Nanobody mutants against an Acidithiobacillus DUF4168 protein

The starting design is a 120-residue nanobody (VHH) that sits against the helices of a DUF4168 domain-containing protein from an unclassified Acidithiobacillus, mainly through its CDR3 loop. All structures and binding effects described here are computed predictions, not measurements.

Target sequence, possibly one domain of the protein: MAFAAMSPSPGMQSGQGQPTQPSMQEPPAPSSVGHVNAQEMKNFAASVKEIQPINQHVQAIAANKSLSKEQKQEKVRSYGKQAMAILSEHHLTPDEYNSLIHKAETDPSFAKRANAEIQKIG

Starting nanobody: EVQLVESGGGLVQPGGSLRLSCTTSTSLSSFDSLGWYRQAPGKQRELVASIRRNGETVYADSMKGRFTISRDNARNTVFLEMNNLTTEDTAVYYCNAREKLWEVLAVSYWGQGTQVTVSS

A model of the two together, with the target as the first chain:
Amino acid sequence: MAFAAMSPSPGMQSGQGQPTQPSMQEPPAPSSVGHVNAQEMKNFAASVKEIQPINQHVQAIAANKSLSKEQKQEKVRSYGKQAMAILSEHHLTPDEYNSLIHKAETDPSFAKRANAEIQKIG
Amino acid sequence: EVQLVESGGGLVQPGGSLRLSCTTSTSLSSFDSLGWYRQAPGKQRELVASIRRNGETVYADSMKGRFTISRDNARNTVFLEMNNLTTEDTAVYYCNAREKLWEVLAVSYWGQGTQVTVSS
Repeated sequence: MAFAAMSPSPGMQSGQGQPTQPSMQEPPAPSSVGHVNAQEMKNFAASVKEIQPINQHVQAIAANKSLSKEQKQEKVRSYGKQAMAILSEHHLTPDEYNSLIHKAETDPSFAKRANAEIQKIG
Repeated sequence: EVQLVESGGGLVQPGGSLRLSCTTSTSLSSFDSLGWYRQAPGKQRELVASIRRNGETVYADSMKGRFTISRDNARNTVFLEMNNLTTEDTAVYYCNAREKLWEVLAVSYWGQGTQVTVSS
């Protein structure tokens, strides 16, 4: 369950069917994401919650053998723009979001905090 | 379609060693990160180790010094060397690969898992 629930489906929930999702990005300096205050955590959790269905669509697109490579790229780009708008509304840059995703995937106590905040949103 | 196949699990005595392998159906260079997770009965899945495209490795604190993640790009294989095993290492171990498709959008792939049992 933990942060695994944040990964894009069709990953596992706590095992296989949920988002444990490493988002690769350049690692930030440890001090830049070493402390995440309550508001930053809420912004992050809201972003994860709202981007989750987009990642599910993207996972399905990647697996769709009826789509050409070009069609897949265009559809993913369209969803990418939606995800960027969500981040902007929650005051996160893509780099900040990707850094927090990485932290949640590598730091179990942070993942637990993030999952708890996501559950509050419902 | 991306497939991950784990192998190398089994029964081992405390203090023993095992090497897990995960072979992917596509080039390892297509993934932003590759990793091993584990889930013990009644517990949440937890990170064991990961390796990023740039070679950076991350280990959960309890695995440091005992476990080593590595990869062989030519064979599309990720390894987990596990040494000095204890009964608390008993779990199903899962291979994970993550592919970043666009900025903040990524897909994850999981293997079916391989059982590691540490028992005297």

Residues are numbered sequentially along each chain, not by an antibody scheme. In CDR3, L101 lies against target V58 and V76, W102 against target G80 and M84, and V107 against target V58 and Q59. Binder V104 meets target L87, P94 and Y97, while binder L105 meets target I54, Y79, G80 and A83. Backbone hydrogen bonds join binder E103 to target N98 and binder S108 to target Q59. Outside CDR3, binder R52 rests on target H102, and binder L47 and V58 on target T106. This design is the first lead, and each mutant is built on and compared with the current lead.

Mutant 1. V58L in CDR2 with V104H in CDR3 is strongly disfavored by the calculation. The mutant cannot be placed reliably, so its contacts are unknown. A polar histidine plausibly suits the largely nonpolar patch of target L87, P94 and Y97 less well than valine, though the larger leucine beside target T106 may also matter. Neither mutation is kept.

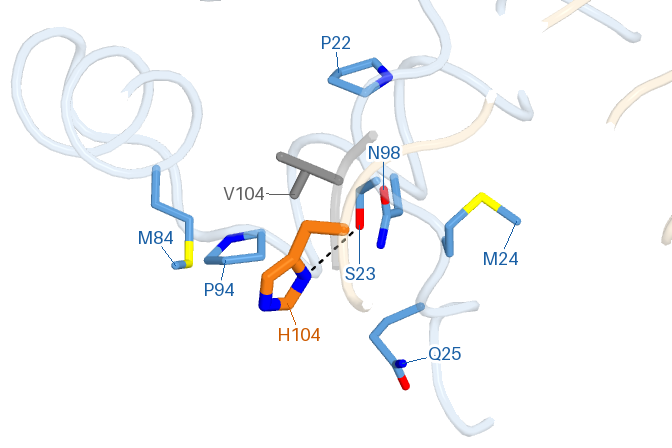
V104H with target M84, P94 and N98 among the residues drawn; close-ups show the old side chain in gray, the new one in orange and target residues in blue. Throughout, dashed lines are the polar contacts of just the one model drawn; only those that persist from model to model count as bonds in the text.

Mutant 2. R52H in CDR2 leaves computed binding about level. Arginine lies against target H102, whereas histidine meets target T106. The nanobody moves, bringing its R45 to target P10 and its W110 to target Q13, while its W102 leaves target M84. These gains and losses may cancel, and the current lead stands.

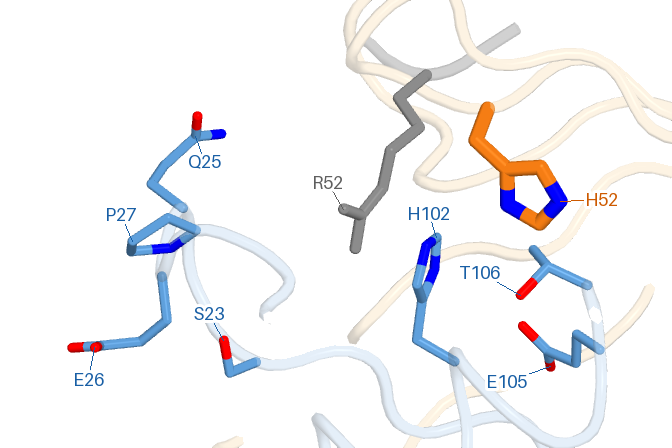
R52H, shown with target residues including H102, E105 and T106.

Mutant 3. E103G in CDR3 is predicted to stabilize the complex. The backbone hydrogen bond to target N98 survives without the side chain. As the binder resettles, its K100 gains a hydrogen bond to target N98, its V104 reaches target M84, and its A106 forms a backbone hydrogen bond to target N55. Binder L101 loses target V58, and binder L105 loses target A83. Glycine's small size and flexibility probably let the loop fit better. This mutant becomes the current lead.

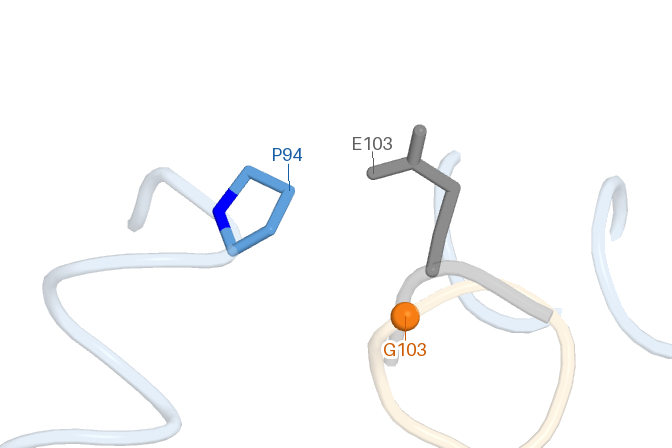
E103G beside target P94.

Mutant 4. E56I in CDR2 with R98K in CDR3 has an essentially neutral predicted effect. In the current lead, E56 hydrogen-bonds to target H102 and R98 forms a salt bridge with target E105, but neither replacement holds a lasting contact. Binder V107 also leaves target V58. A new hydrogen bond from binder R52 to target H102 may compensate. The pair is not carried forward.

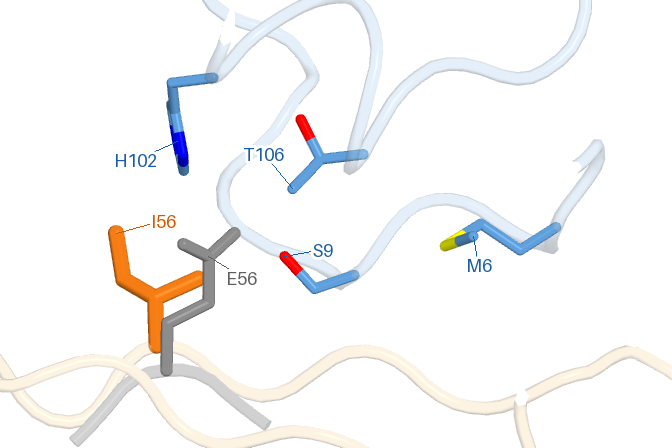
E56I with target M6, S9, H102 and T106.

Mutant 5. With W102E in CDR3, computed binding goes up. Tryptophan touches target R77 and G80, and glutamate keeps both and adds target V76 as the binder adjusts. A negative charge near target R77 is a plausible advantage, although no salt bridge is seen. W102E joins E103G in the current lead.

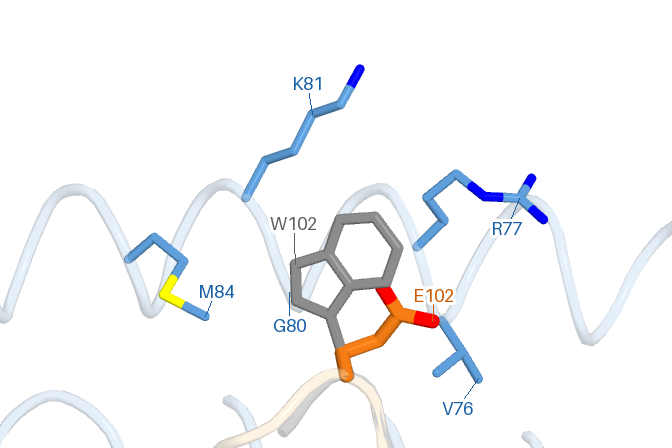
W102E with target V76, R77, G80, K81 and M84.

Mutant 6. N54D in CDR2 is expected to give a weaker binder. Neither asparagine nor aspartate consistently touches the target, so although the nanobody moves, the contacts do not explain the result. The current lead keeps N54.

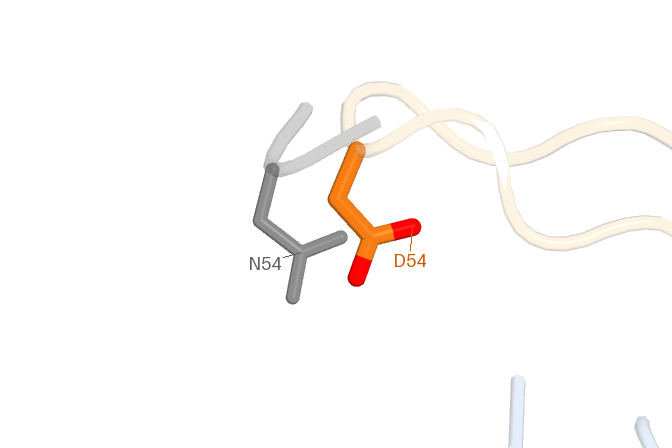
N54D, with no target residue near enough to draw.

Mutant 7. R98H, K100Q and G103L, all in CDR3, have a large negative predicted effect. The nanobody docks differently. H98 lacks arginine's salt bridge to target E105, and Q100 makes a backbone hydrogen bond to target K69 where lysine only grazes target N98. L103 keeps the backbone bond to target N98 and adds contact with target M84 and P94. Lost positive charge or added bulk in the loop could be responsible, but the effects cannot be separated. All three are dropped.

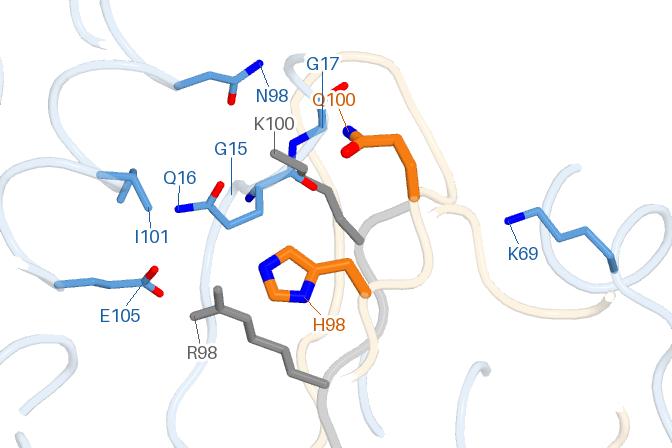
K100Q and R98H, with target residues including K69, N98, I101 and E105.

Mutant 8. R52T in CDR2, together with V104W and L105Q in CDR3, is predicted to destabilize the complex greatly. No dependable placement emerges. In the current lead, R52 touches target H102 and forms a salt bridge with target E105, V104 nestles among target M84, L87, P94 and Y97, and L105 covers target Y79 and G80. Threonine cannot make that bridge, tryptophan may be too large and glutamine too polar. The current lead is unchanged.

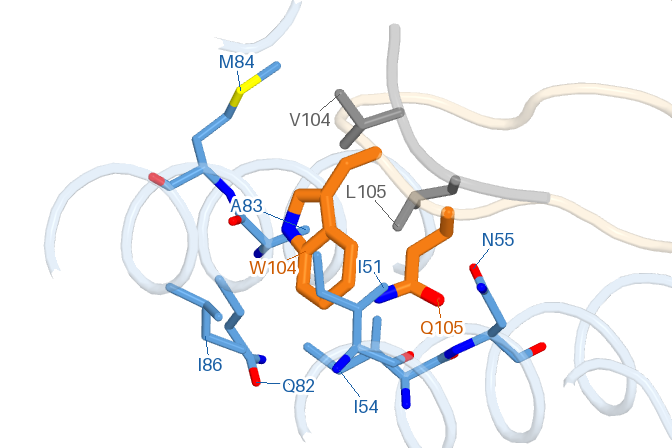
V104W and L105Q laid onto the earlier design's pose, with target residues including I54, N55, A83 and M84.

Mutant 9. R52F in CDR2 with S108N in CDR3 is strongly favored by the calculation. Phenylalanine gives up the salt bridge but lies across target H102, E105 and T106, while N108 retains serine's backbone hydrogen bond to target Q59. A broad, flat ring may cover this helix face better than arginine or the smaller histidine of mutant 2. The contacts thus point toward F52, but neither mutation is tested alone. Both enter the current lead.

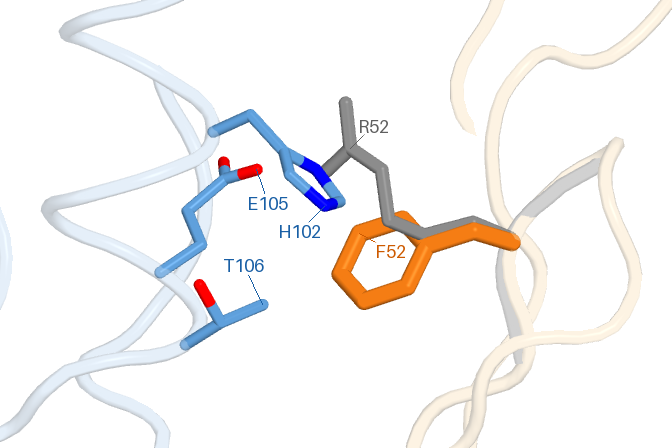
R52F with target H102, E105 and T106, the old binder laid onto the new pose.

Mutant 10. N54D, now on the lead carrying F52 and N108, makes little difference to computed binding. Again neither residue has a persistent target partner. The contrast with mutant 6 suggests that the effect depends on the surrounding sequence, in a way the contacts do not reveal. This mutant is not adopted.

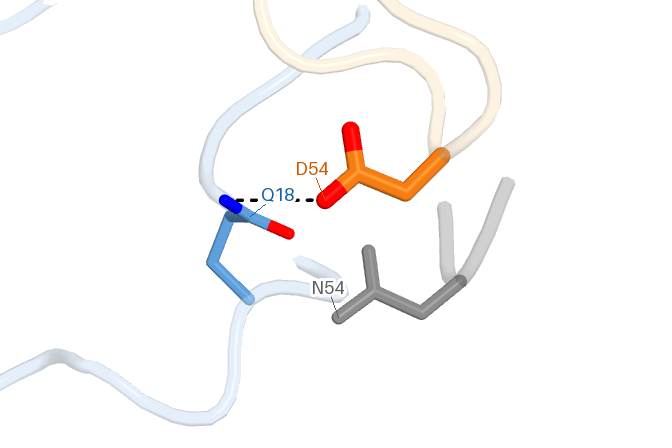
N54D with target Q18.

Mutant 11. V107I in CDR3 is expected to bind about as well as the current lead. Both side chains rest against target V58, so the extra carbon seems to be tolerated without finding a new partner. Binder K100 picks up a hydrogen bond to target N98, to no clear overall benefit. V107 stays.

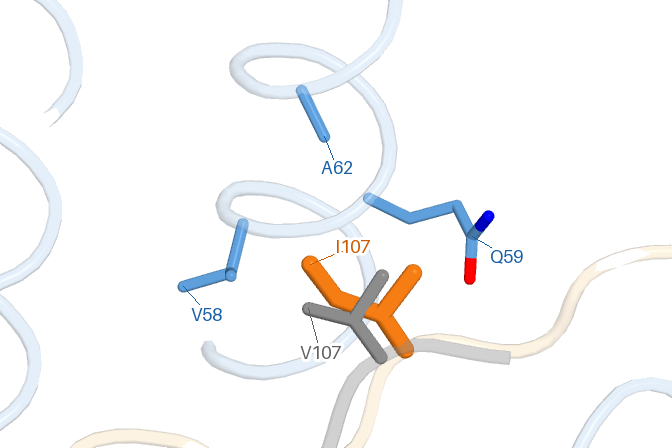
V107I with target V58, Q59 and A62.

Mutant 12. With E56V in CDR2 and K100I and G103L in CDR3, computed binding goes down. V56 exchanges the hydrogen bond to target H102 for a glancing touch on target T106, and I100 loses lysine's faint contact with target N98. L103 keeps the backbone bond to that asparagine and meets target P94. Both mutants containing G103L fare poorly, which fits a preference for glycine, although each carries other mutations. None of the three is retained.

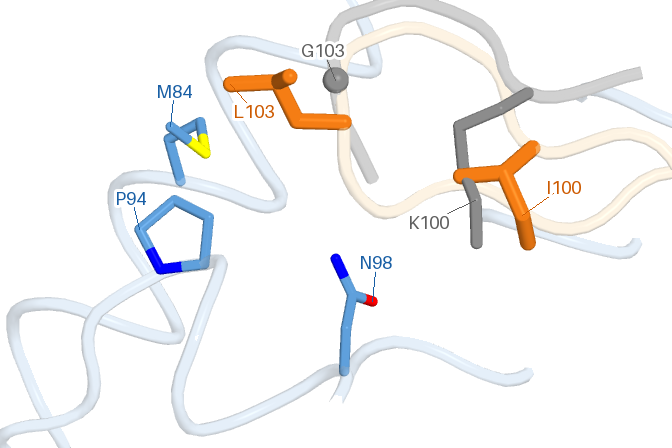
G103L and K100I with target M84, P94 and N98.

Mutant 13. V58E in CDR2 with A106P in CDR3 is disfavored by the calculation. Binder E58 still touches target T106. Proline, which has no backbone NH, leans on target N55 without alanine's hydrogen bond. Binder L105 moves from target G80 to target I54 and V58, binder F52 loses target E105, and binder V104 loses target L87. The missing bond and a stiffer loop are likely costs, though the new charge may contribute. The current lead stands.

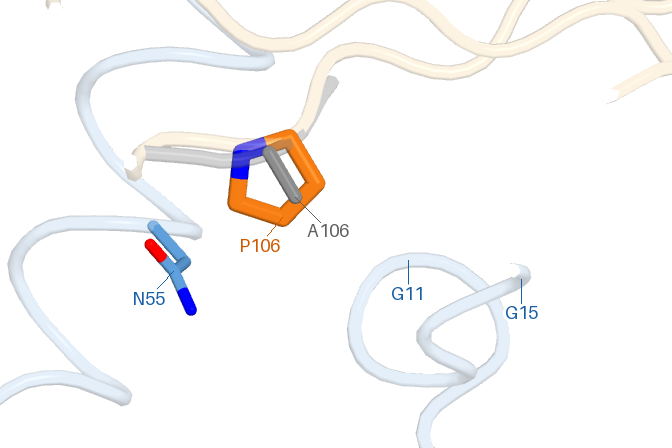
A106P with target G11, G15 and N55.

Mutant 14. L105D in CDR3 is expected to give a much weaker binder. Leucine covers target Y79 and G80, whereas aspartate sits against target N98 and makes a backbone hydrogen bond there. Binder E102 also parts from target V76, and binder V104 from target M84. A short, charged side chain is costly to bury and probably draws the loop off this nonpolar surface. L105 stays.

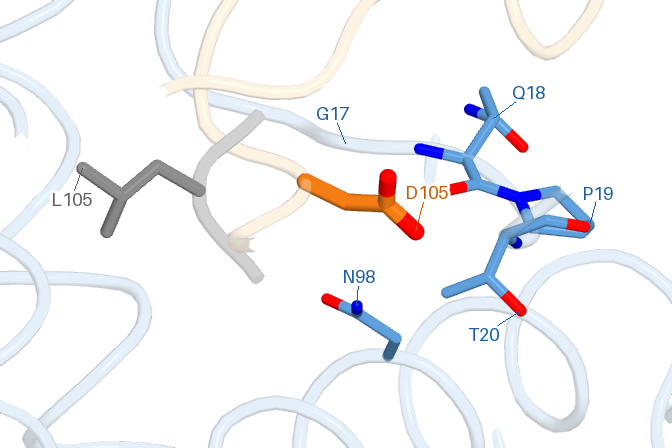
L105D with target G17, Q18, P19, T20 and N98, the old binder laid onto the new pose.

Mutant 15. Y59T in CDR2 is neither favored nor disfavored by the calculation. Neither tyrosine nor threonine stays in touch with the target, consistent with a position that contributes little to the interface. The mutation is not kept.

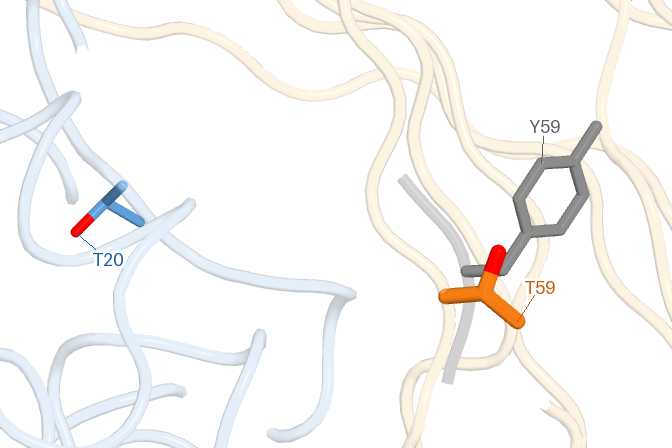
Y59T with target T20.

Mutant 16. For S33K in CDR1, N54D in CDR2 and A106L in CDR3, the predicted effect is positive. Serine has no regular partner, but K33 forms a salt bridge with target E105. D54 still holds no contact, and L106 preserves the backbone hydrogen bond to target N55 that proline lacks. Binder K100 settles against target N98, while binder V104 loses target L87. The new charge pair is a plausible source of the gain, though it is not isolated. All three mutations are carried forward.

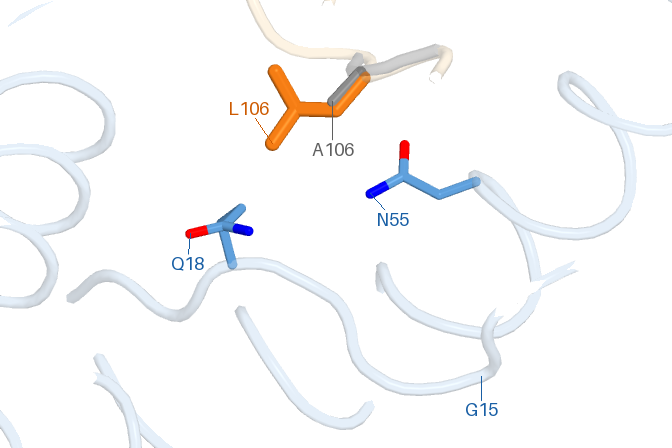
A106L with target G15, Q18 and N55.

Mutant 16 is the best design overall, carrying S33K, R52F, N54D, W102E, E103G, A106L and S108N. It is expected to be a much stronger binder than the starting design, and its interface is modelled with confidence.

Final nanobody: EVQLVESGGGLVQPGGSLRLSCTTSTSLSSFDKLGWYRQAPGKQRELVASIFRDGETVYADSMKGRFTISRDNARNTVFLEMNNLTTEDTAVYYCNAREKLEGVLLVNYWGQGTQVTVSS

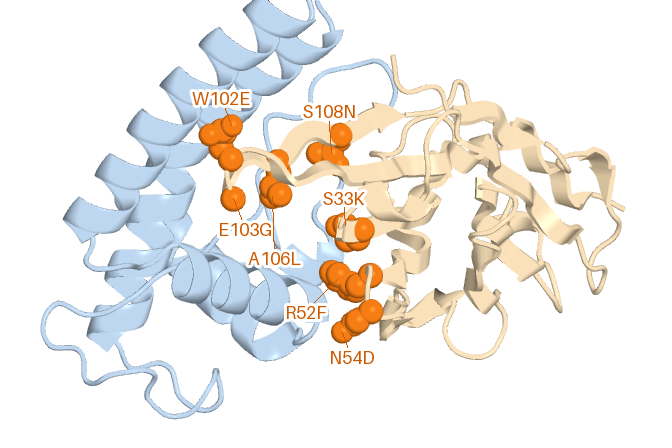
The whole final complex, with the target in pale blue, the binder in pale orange and side chains that differ from the start as orange spheres.

Against this target, the predictions favor a CDR3 that lays aliphatic side chains on the helices. The clearest case is binder L105, on target Y79 and G80. It is supported by binder V104 on target M84, P94 and Y97, binder L101 on target V76, and valine or isoleucine at binder 107 on target V58. Backbone hydrogen bonds tie binder positions 103, 106 and 108 to target N98, N55 and Q59, respectively. Within the loop, glycine is preferred to glutamate at 103, and glutamate to tryptophan at 102, beside target R77.

Around target H102, E105 and T106, the predictions favor phenylalanine at binder 52 and positive side chains, K33 and R98, that pair with the target glutamate. Binder E56 and V58 complete this patch. The evidence for F52 and K33 comes from combined mutations, and the E56 and R98 contacts appear dispensable in one earlier lead.

The predictions argue most directly against aspartate at binder 105. With less certainty, because other mutations accompany them, they also argue against glutamine at 105, histidine or tryptophan at 104, leucine at 103 and proline at 106.